User: The target is a thioredoxin-dependent peroxiredoxin from Bacillota, possibly a single domain of it, and the binder is a nanobody.

Target sequence: MLEEGMKAPDFTLPDKDGNAVRLSDYLGKKVVLYCYPKDNTPGCSRQAAAFAHYYWEFCDQGVIIIGLSKDSEASHRKFAEKYDLPFMLLSDSEHKTLEDYGVWQKKKSGGKVVRTTFLIDEKGNLEKIWRKVKPDQNAGEILSYLKQ

Starting nanobody: QVQLVESGGGSVQAGGSLRLSCAASGRTDSIYWMAWFRQAPGKERENVAVIGGKSGFTYYAESVKGRFTISRDNAKNTVYLQMNSLKPEDTAVYYCAAVARPGGLPITPNSYDYWGQGTQVTVSS

The two are predicted to dock like this:
Amino acid sequence: MLEEGMKAPDFTLPDKDGNAVRLSDYLGKKVVLYCYPKDNTPGCSRQAAAFAHYYWEFCDQGVIIIGLSKDSEASHRKFAEKYDLPFMLLSDSEHKTLEDYGVWQKKKSGGKVVRTTFLIDEKGNLEKIWRKVKPDQNAGEILSYLKQ
Amino acid sequence: QVQLVESGGGSVQAGGSLRLSCAASGRTDSIYWMAWFRQAPGKERENVAVIGGKSGFTYYAESVKGRFTISRDNAKNTVYLQMNSLKPEDTAVYYCAAVARPGGLPITPNSYDYWGQGTQVTVSS
Repeated sequence: MLEEGMKAPDFTLPDKDGNAVRLSDYLGKKVVLYCYPKDNTPGCSRQAAAFAHYYWEFCDQGVIIIGLSKDSEASHRKFAEKYDLPFMLLSDSEHKTLEDYGVWQKKKSGGKVVRTTFLIDEKGNLEKIWRKVKPDQNAGEILSYLKQ
Repeated sequence: QVQLVESGGGSVQAGGSLRLSCAASGRTDSIYWMAWFRQAPGKERENVAVIGGKSGFTYYAESVKGRFTISRDNAKNTVYLQMNSLKPEDTAVYYCAAVARPGGLPITPNSYDYWGQGTQVTVSS
């Protein structure tokens, strides 16, 4: 189980357009990595919309927003277009990165992402973890933490 | 693959107005963020305003809020910066910038792939 203070596991995953995105390329900036179960479900749509609503405030804090799910690149492209999402969505179709982050919960029919958000500091370490988050409250929680 | 051409710069007295235009050509269908940056002599290039997304999200640097308005005309592939209540401190070369994907912070110059040549704005006291 990852804990605050540990190094965030590195990854390279495709964005909605197939471009490889590596976490360690963001050293020097804070990253909010929010892990969510599935595109276009009511909770995940509310969470994405909340991050979009606060997007400029995160930018003012120097914070990169990354959404992570096992959904395909094509699914992410449609999701981002539908909700006009200004941030990256990364595809972990084989759930390896979700497992590395300890948010993949095995079920009878495969697995499920436990809705968890990680704040990764400028040195690549886990600064703060929000587990089992309420989707429409999470972006505001993080922003309040960043402004304190 | 994207070309940006600014126009509309010039000299104006403090309190005056100017409207800058940035015409985009080439592979413009992939652009997600467009922005205005400015650079005064001896200073770093700084963000002025950003517009992006399907809905036209806008952002303004604190120093220009309430005085400047960024807008776009998608039919003309053109972004505008309406600058009202100009101050001598607004004197700078103004640059239009564009980028295809929202991978970095849209308020930093390093996140932008395409740049115009710049247009001078001079505000006299």

What is the site like?

Reply: It spans target helix residues, including Y55, W56, C59, D60 and E81, strand residues such as N19 and I64, and loop residues such as K29, G62 and the stretch from D84 to F87. It therefore mixes aromatic, aliphatic and charged surfaces. Numbering is sequential along each chain, without an antibody scheme. All structures and effects here are computed, not measured in an experiment.

User: Each step edits the best design so far and is compared with it. What does S55→H do in CDR2?

Reply: The predicted effect is positive, and the edit is carried forward. Serine hydrogen-bonds to target D84 through both backbone and side chain. Histidine keeps those bonds and also rests against D84, while binder Y32 loses its bond to that aspartate. These contacts leave the cause of the gain unclear.

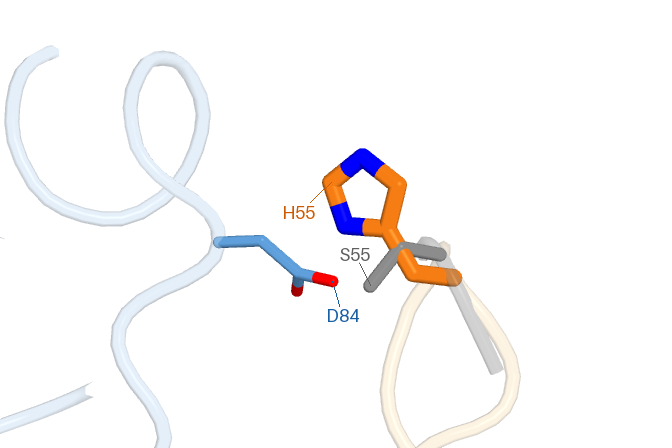
S55→H beside target D84, with the old side chain gray, the new one orange and target residues blue. Throughout, dashed lines are the polar contacts of just the one model drawn; the description keeps to bonds found in a majority of the models.

User: What about Y59→W, also in CDR2?

Reply: It has a strongly negative predicted effect, so tyrosine stays. Tyrosine lies against target W56 and D60 and hydrogen-bonds to D60, whereas tryptophan makes no lasting contact. Binder Y32 and P102 also lose contacts with target L85 and P86, suggesting that the bulkier ring unsettles the wider interface.

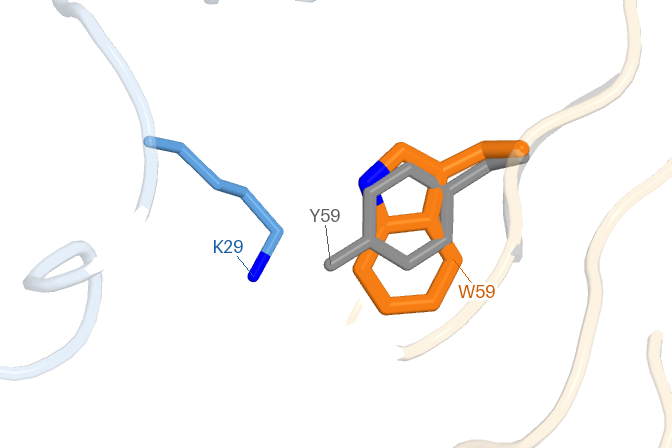
Y59→W with target K29, the old binder superimposed on the new pose.

User: And L105→P in CDR3?

Reply: The predicted effect is very negative, and leucine is kept. It nestles among target K29, C59, G62 and I64, but with proline the complex cannot be modelled reliably. Proline's shorter reach and constrained backbone may both be responsible.

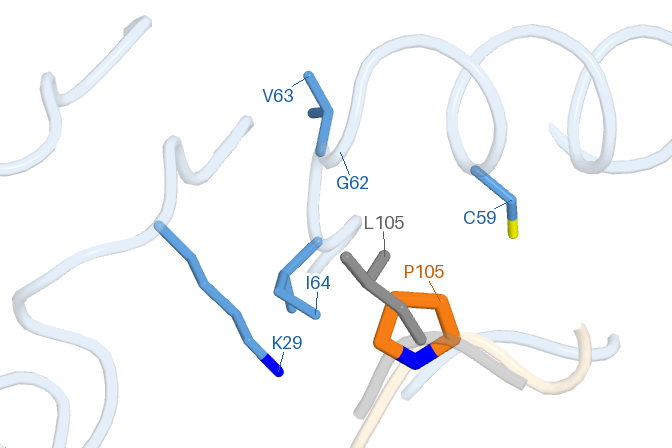
L105→P with target K29, C59, G62, V63 and I64.

User: How does G53→N fare in CDR2?

Reply: This step is predicted to be negative, so glycine remains. Glycine only grazes target D84, and asparagine finds no stable partner. Binder F57 gains contact with target A52, but binder K54 loses its backbone bond to D84, and Y59 and P102 lose packing. Adding a side chain may disturb the loop's shape.

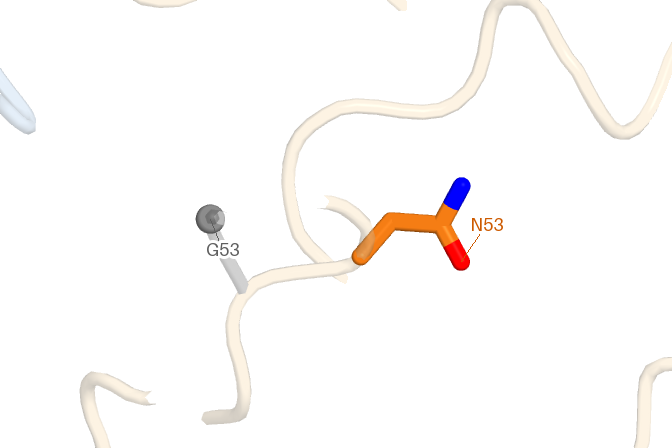
G53→N, with the old binder overlaid on the new pose and no target residue near enough to draw.

User: What happens with P106→M in CDR3?

Reply: The prediction is a large negative effect, and the edit is dropped. Proline sits against target Y55, W56 and C59. Methionine keeps the aromatic contacts and adds a backbone hydrogen bond to Y55, but loses C59. Binder Y32 and W33 also lose contacts, so proline's rigid ring probably helps seat the nanobody.

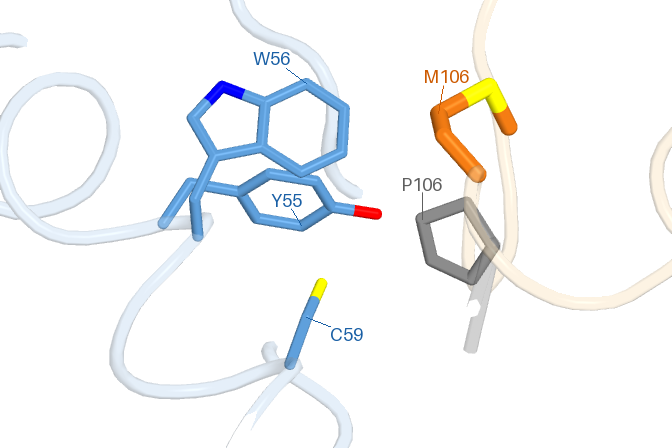
P106→M beside target Y55, W56 and C59.

User: What does Y32→L do in CDR1?

Reply: Its predicted effect is strongly negative, so it is not retained. Tyrosine hydrogen-bonds to the backbone of target L85 and leans on P86. Leucine has neither a hydroxyl nor an aromatic face, which may explain why no dependable binding arrangement emerges.

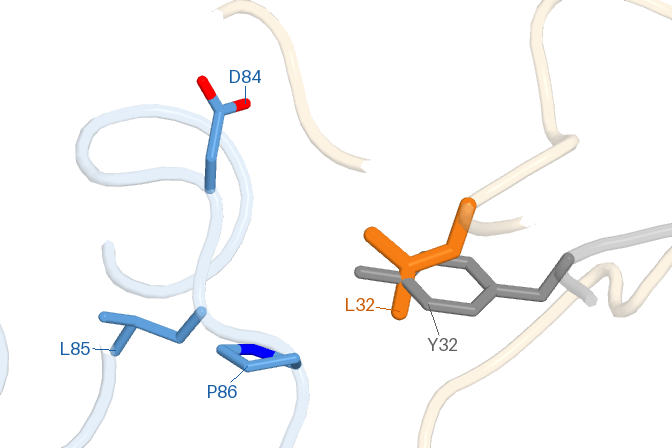
Y32→L near target D84, L85 and P86.

User: And next door, W33→F?

Reply: Here the predicted effect is positive, and the edit joins H55 in the best design so far. Tryptophan touches target Y55, W56 and P86. Phenylalanine keeps the first two, and binder Y32 regains its hydrogen bond to target D84. A smaller nonpolar ring may fit the aromatic patch while letting its neighbour settle.

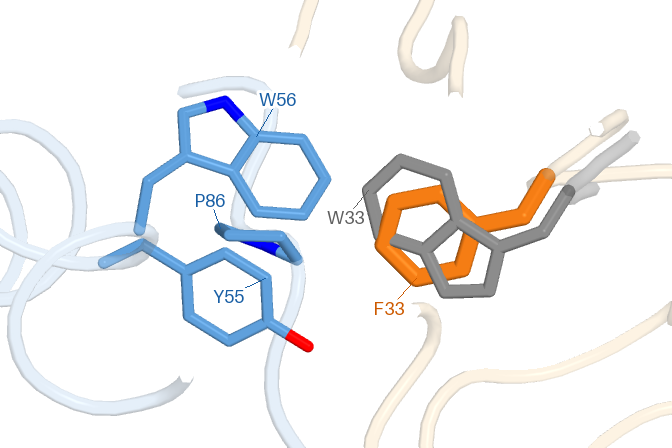
W33→F with target Y55, W56 and P86.

User: What comes of G53→R?

Reply: A negative effect is predicted, and glycine stays. Unlike glycine, arginine forms a salt bridge with target E81, but it also approaches the positively charged target K16. Binder F57 gains contact with target Y55, while binder Y32 and H55 lose hydrogen bonds to D84, and K54 loses its bond to the E81 backbone. The salt bridge apparently cannot offset that disruption.

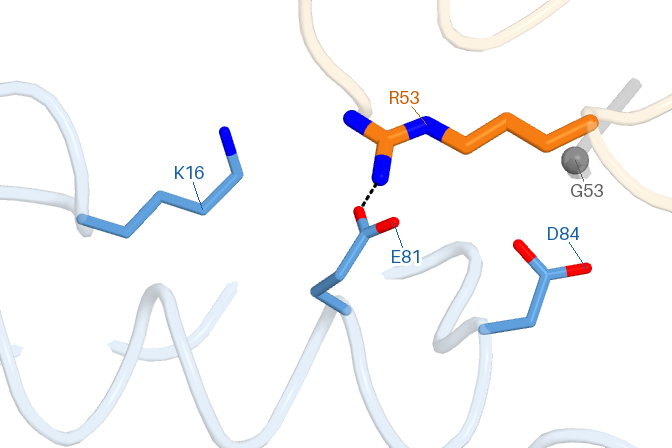
G53→R among target K16, E81 and D84.

User: How about G53→S?

Reply: The predicted effect is negative by a wide margin, and the edit is discarded. Serine has no persistent contact where glycine brushed target D84. Binder F57 reaches target A52, but Y32 loses its bond to D84, and K54 its bonds to E81 and D84. Since serine is small, glycine's backbone freedom may matter more than its size.

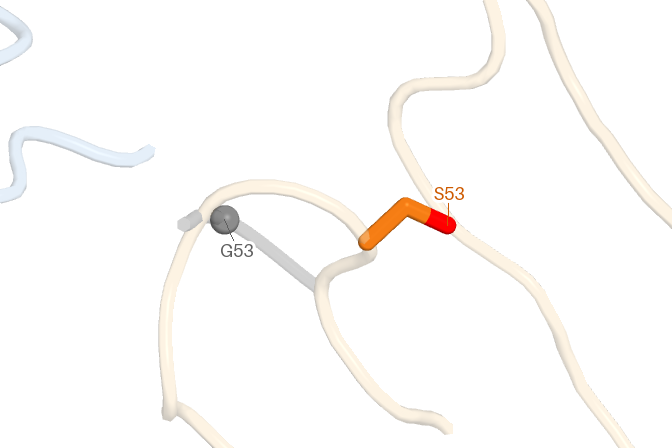
G53→S, with the old binder superimposed on the new pose and no target residue within drawing range.

User: What does L105→I do in CDR3?

Reply: It comes out negative in the prediction, so leucine remains. Isoleucine still meets target C59, G62 and I64, but trades K29 for V63. Binder I107 gains contact with target W56, while binder K54 stops resting on D84. The two side chains are similarly hydrophobic, so leucine's shape seems to be what suits this spot.

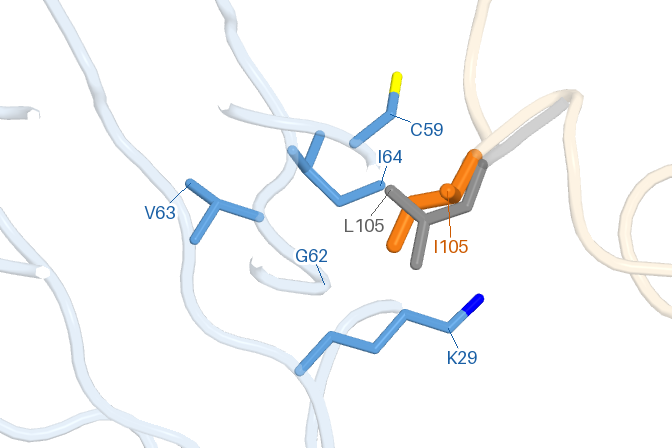
L105→I beside target K29, C59, G62, V63 and I64.

User: And Y59→R in CDR2?

Reply: The predicted effect is negative, and tyrosine is retained. Arginine keeps the contact with target W56 and replaces tyrosine's hydrogen bond and packing at D60 with a salt bridge. Despite the matching charges, a flexible chain probably fits this surface less well than tyrosine's flat ring and hydroxyl.

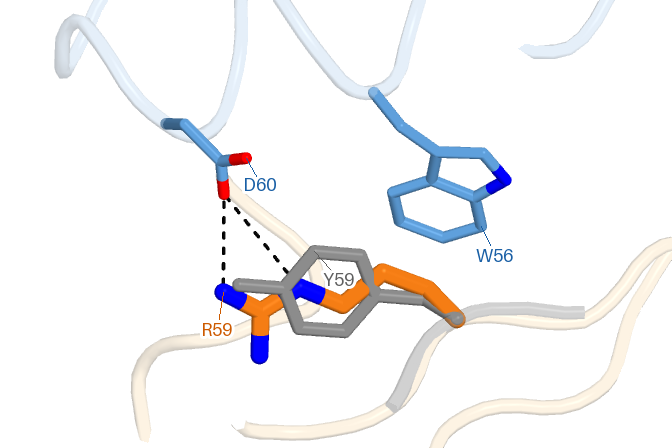
Y59→R with target W56 and D60.

User: What is the effect of G104→T in CDR3?

Reply: Negative, as predicted, so this glycine stays too. It lightly skims target Y55 and I64. Threonine adds a backbone hydrogen bond to Y55, but binder R101 loses contact with target N19. A branched side chain may shift the loop enough to outweigh the new bond.

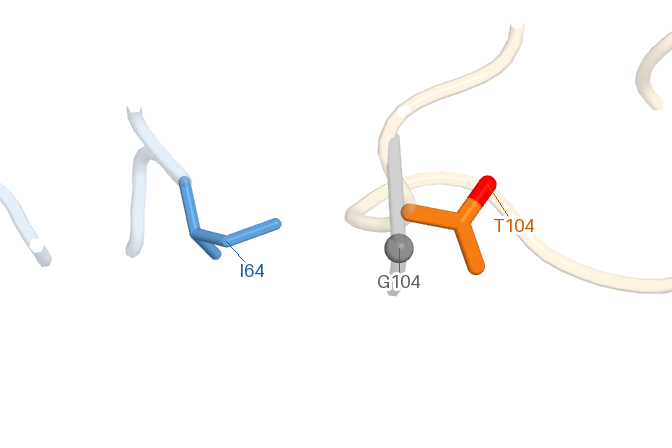
G104→T near target I64.

User: How does P102→L fare in the same loop?

Reply: The step has a positive predicted effect, and L102 is carried forward with F33 and H55. Both proline and leucine lie against target P86 and F87, so the partners alone do not explain the gain. Leucine may cover that nonpolar surface more fully, or free the backbone slightly.

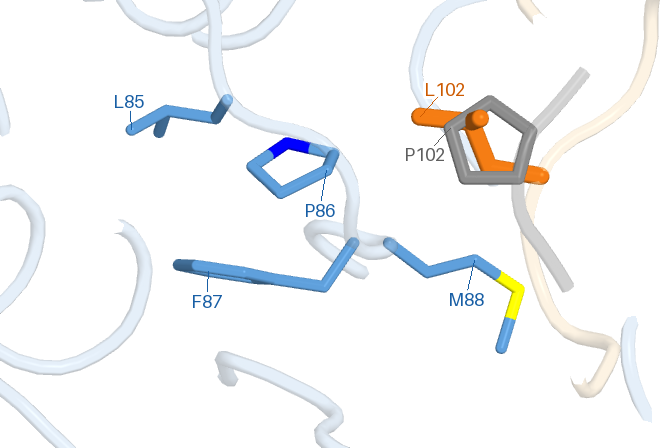
P102→L beside target L85, P86, F87 and M88.

User: What about G53→M in CDR2?

Reply: Its predicted effect is negative, leaving glycine in place. Glycine's faint contact with target D84 gives way to a methionine with no consistent partner. Binder Y32 abandons its hydrogen bonds to target D84 and L85 and engages K16 instead. Once again, a side chain here appears to upset contacts made by other residues.

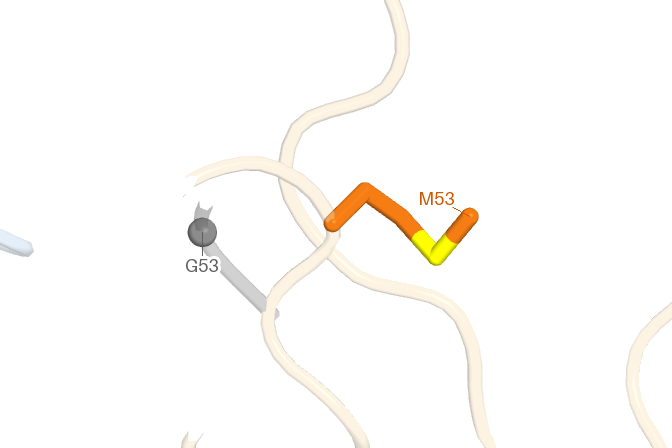
G53→M, with the old binder laid over the new pose and no target residue close enough to show.

User: And H55→A?

Reply: The predicted effect is neutral, and histidine stays. At this stage histidine rests against target D84 and bonds to it through the backbone. Alanine loses the packing but keeps the bond, suggesting that the main chain does most of the work here.

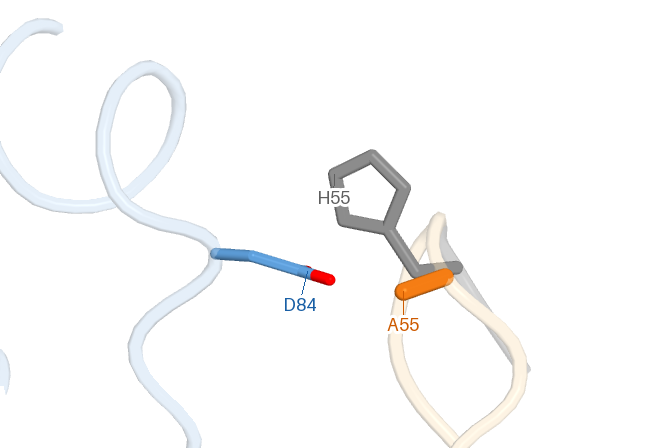
H55→A next to target D84.

User: What does F33→H do in CDR1?

Reply: A strongly negative effect is predicted, so phenylalanine is kept. Histidine loses the packing against target Y55 and W56 and only brushes P86. Binder Y32 also exchanges its bonds to target D84 and L85 for one to D17. A small polar ring probably suits this patch less than either nonpolar aromatic side chain.

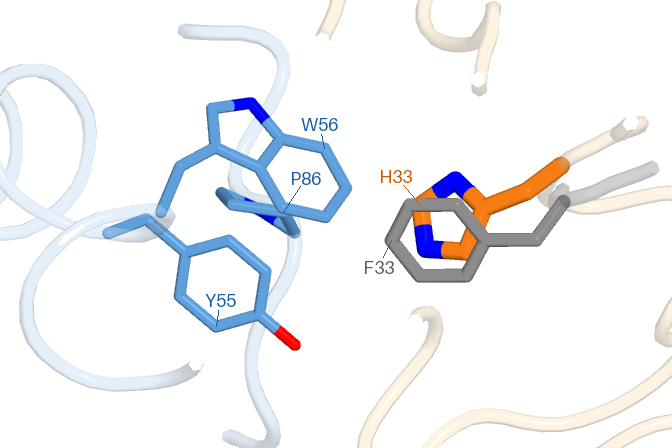
F33→H with target Y55, W56 and P86.

User: Which design is best overall?

Reply: The one carrying W33→F/S55→H/P102→L. Against the starting nanobody, the predicted effect is strongly positive and the interface is modelled with confidence, though real binding is unknown.

Final nanobody: QVQLVESGGGSVQAGGSLRLSCAASGRTDSIYFMAWFRQAPGKERENVAVIGGKHGFTYYAESVKGRFTISRDNAKNTVYLQMNSLKPEDTAVYYCAAVARLGGLPITPNSYDYWGQGTQVTVSS

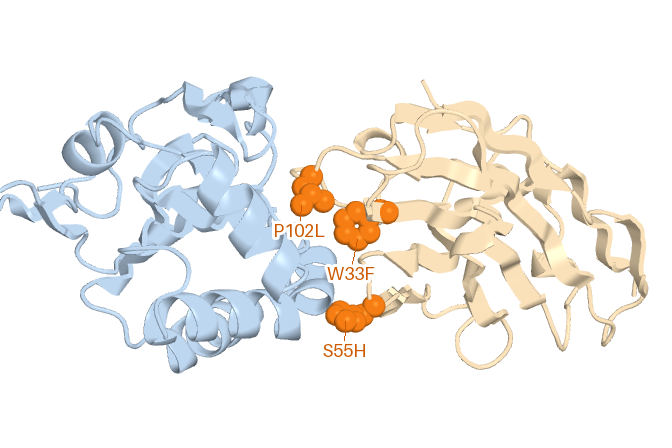
The whole final complex, with the target pale blue, the binder pale orange and side chains that differ from the start as orange spheres.

User: So what does this target want from a binder?

Reply: The predictions favor well-fitted nonpolar side chains around target Y55, W56 and C59, with phenylalanine at binder position 33 and proline at 106. They favor leucine at 105 against target K29, C59, G62 and I64, and leucine at 102 over target P86 and F87.

The preferred polar anchors are binder Y32, bonding to target D84 and L85, and binder Y59, which combines packing on W56 with a bond to D60. The backbone at binder positions 54 and 55 also holds D84, and histidine and alanine serve about equally at 55.

The predictions argue against replacing the glycines at binder positions 53 and 104, putting a polar ring at 33, or exchanging either tyrosine for the alternatives tried. On this surface, a new salt bridge or hydrogen bond is not expected to help if it costs the existing fit.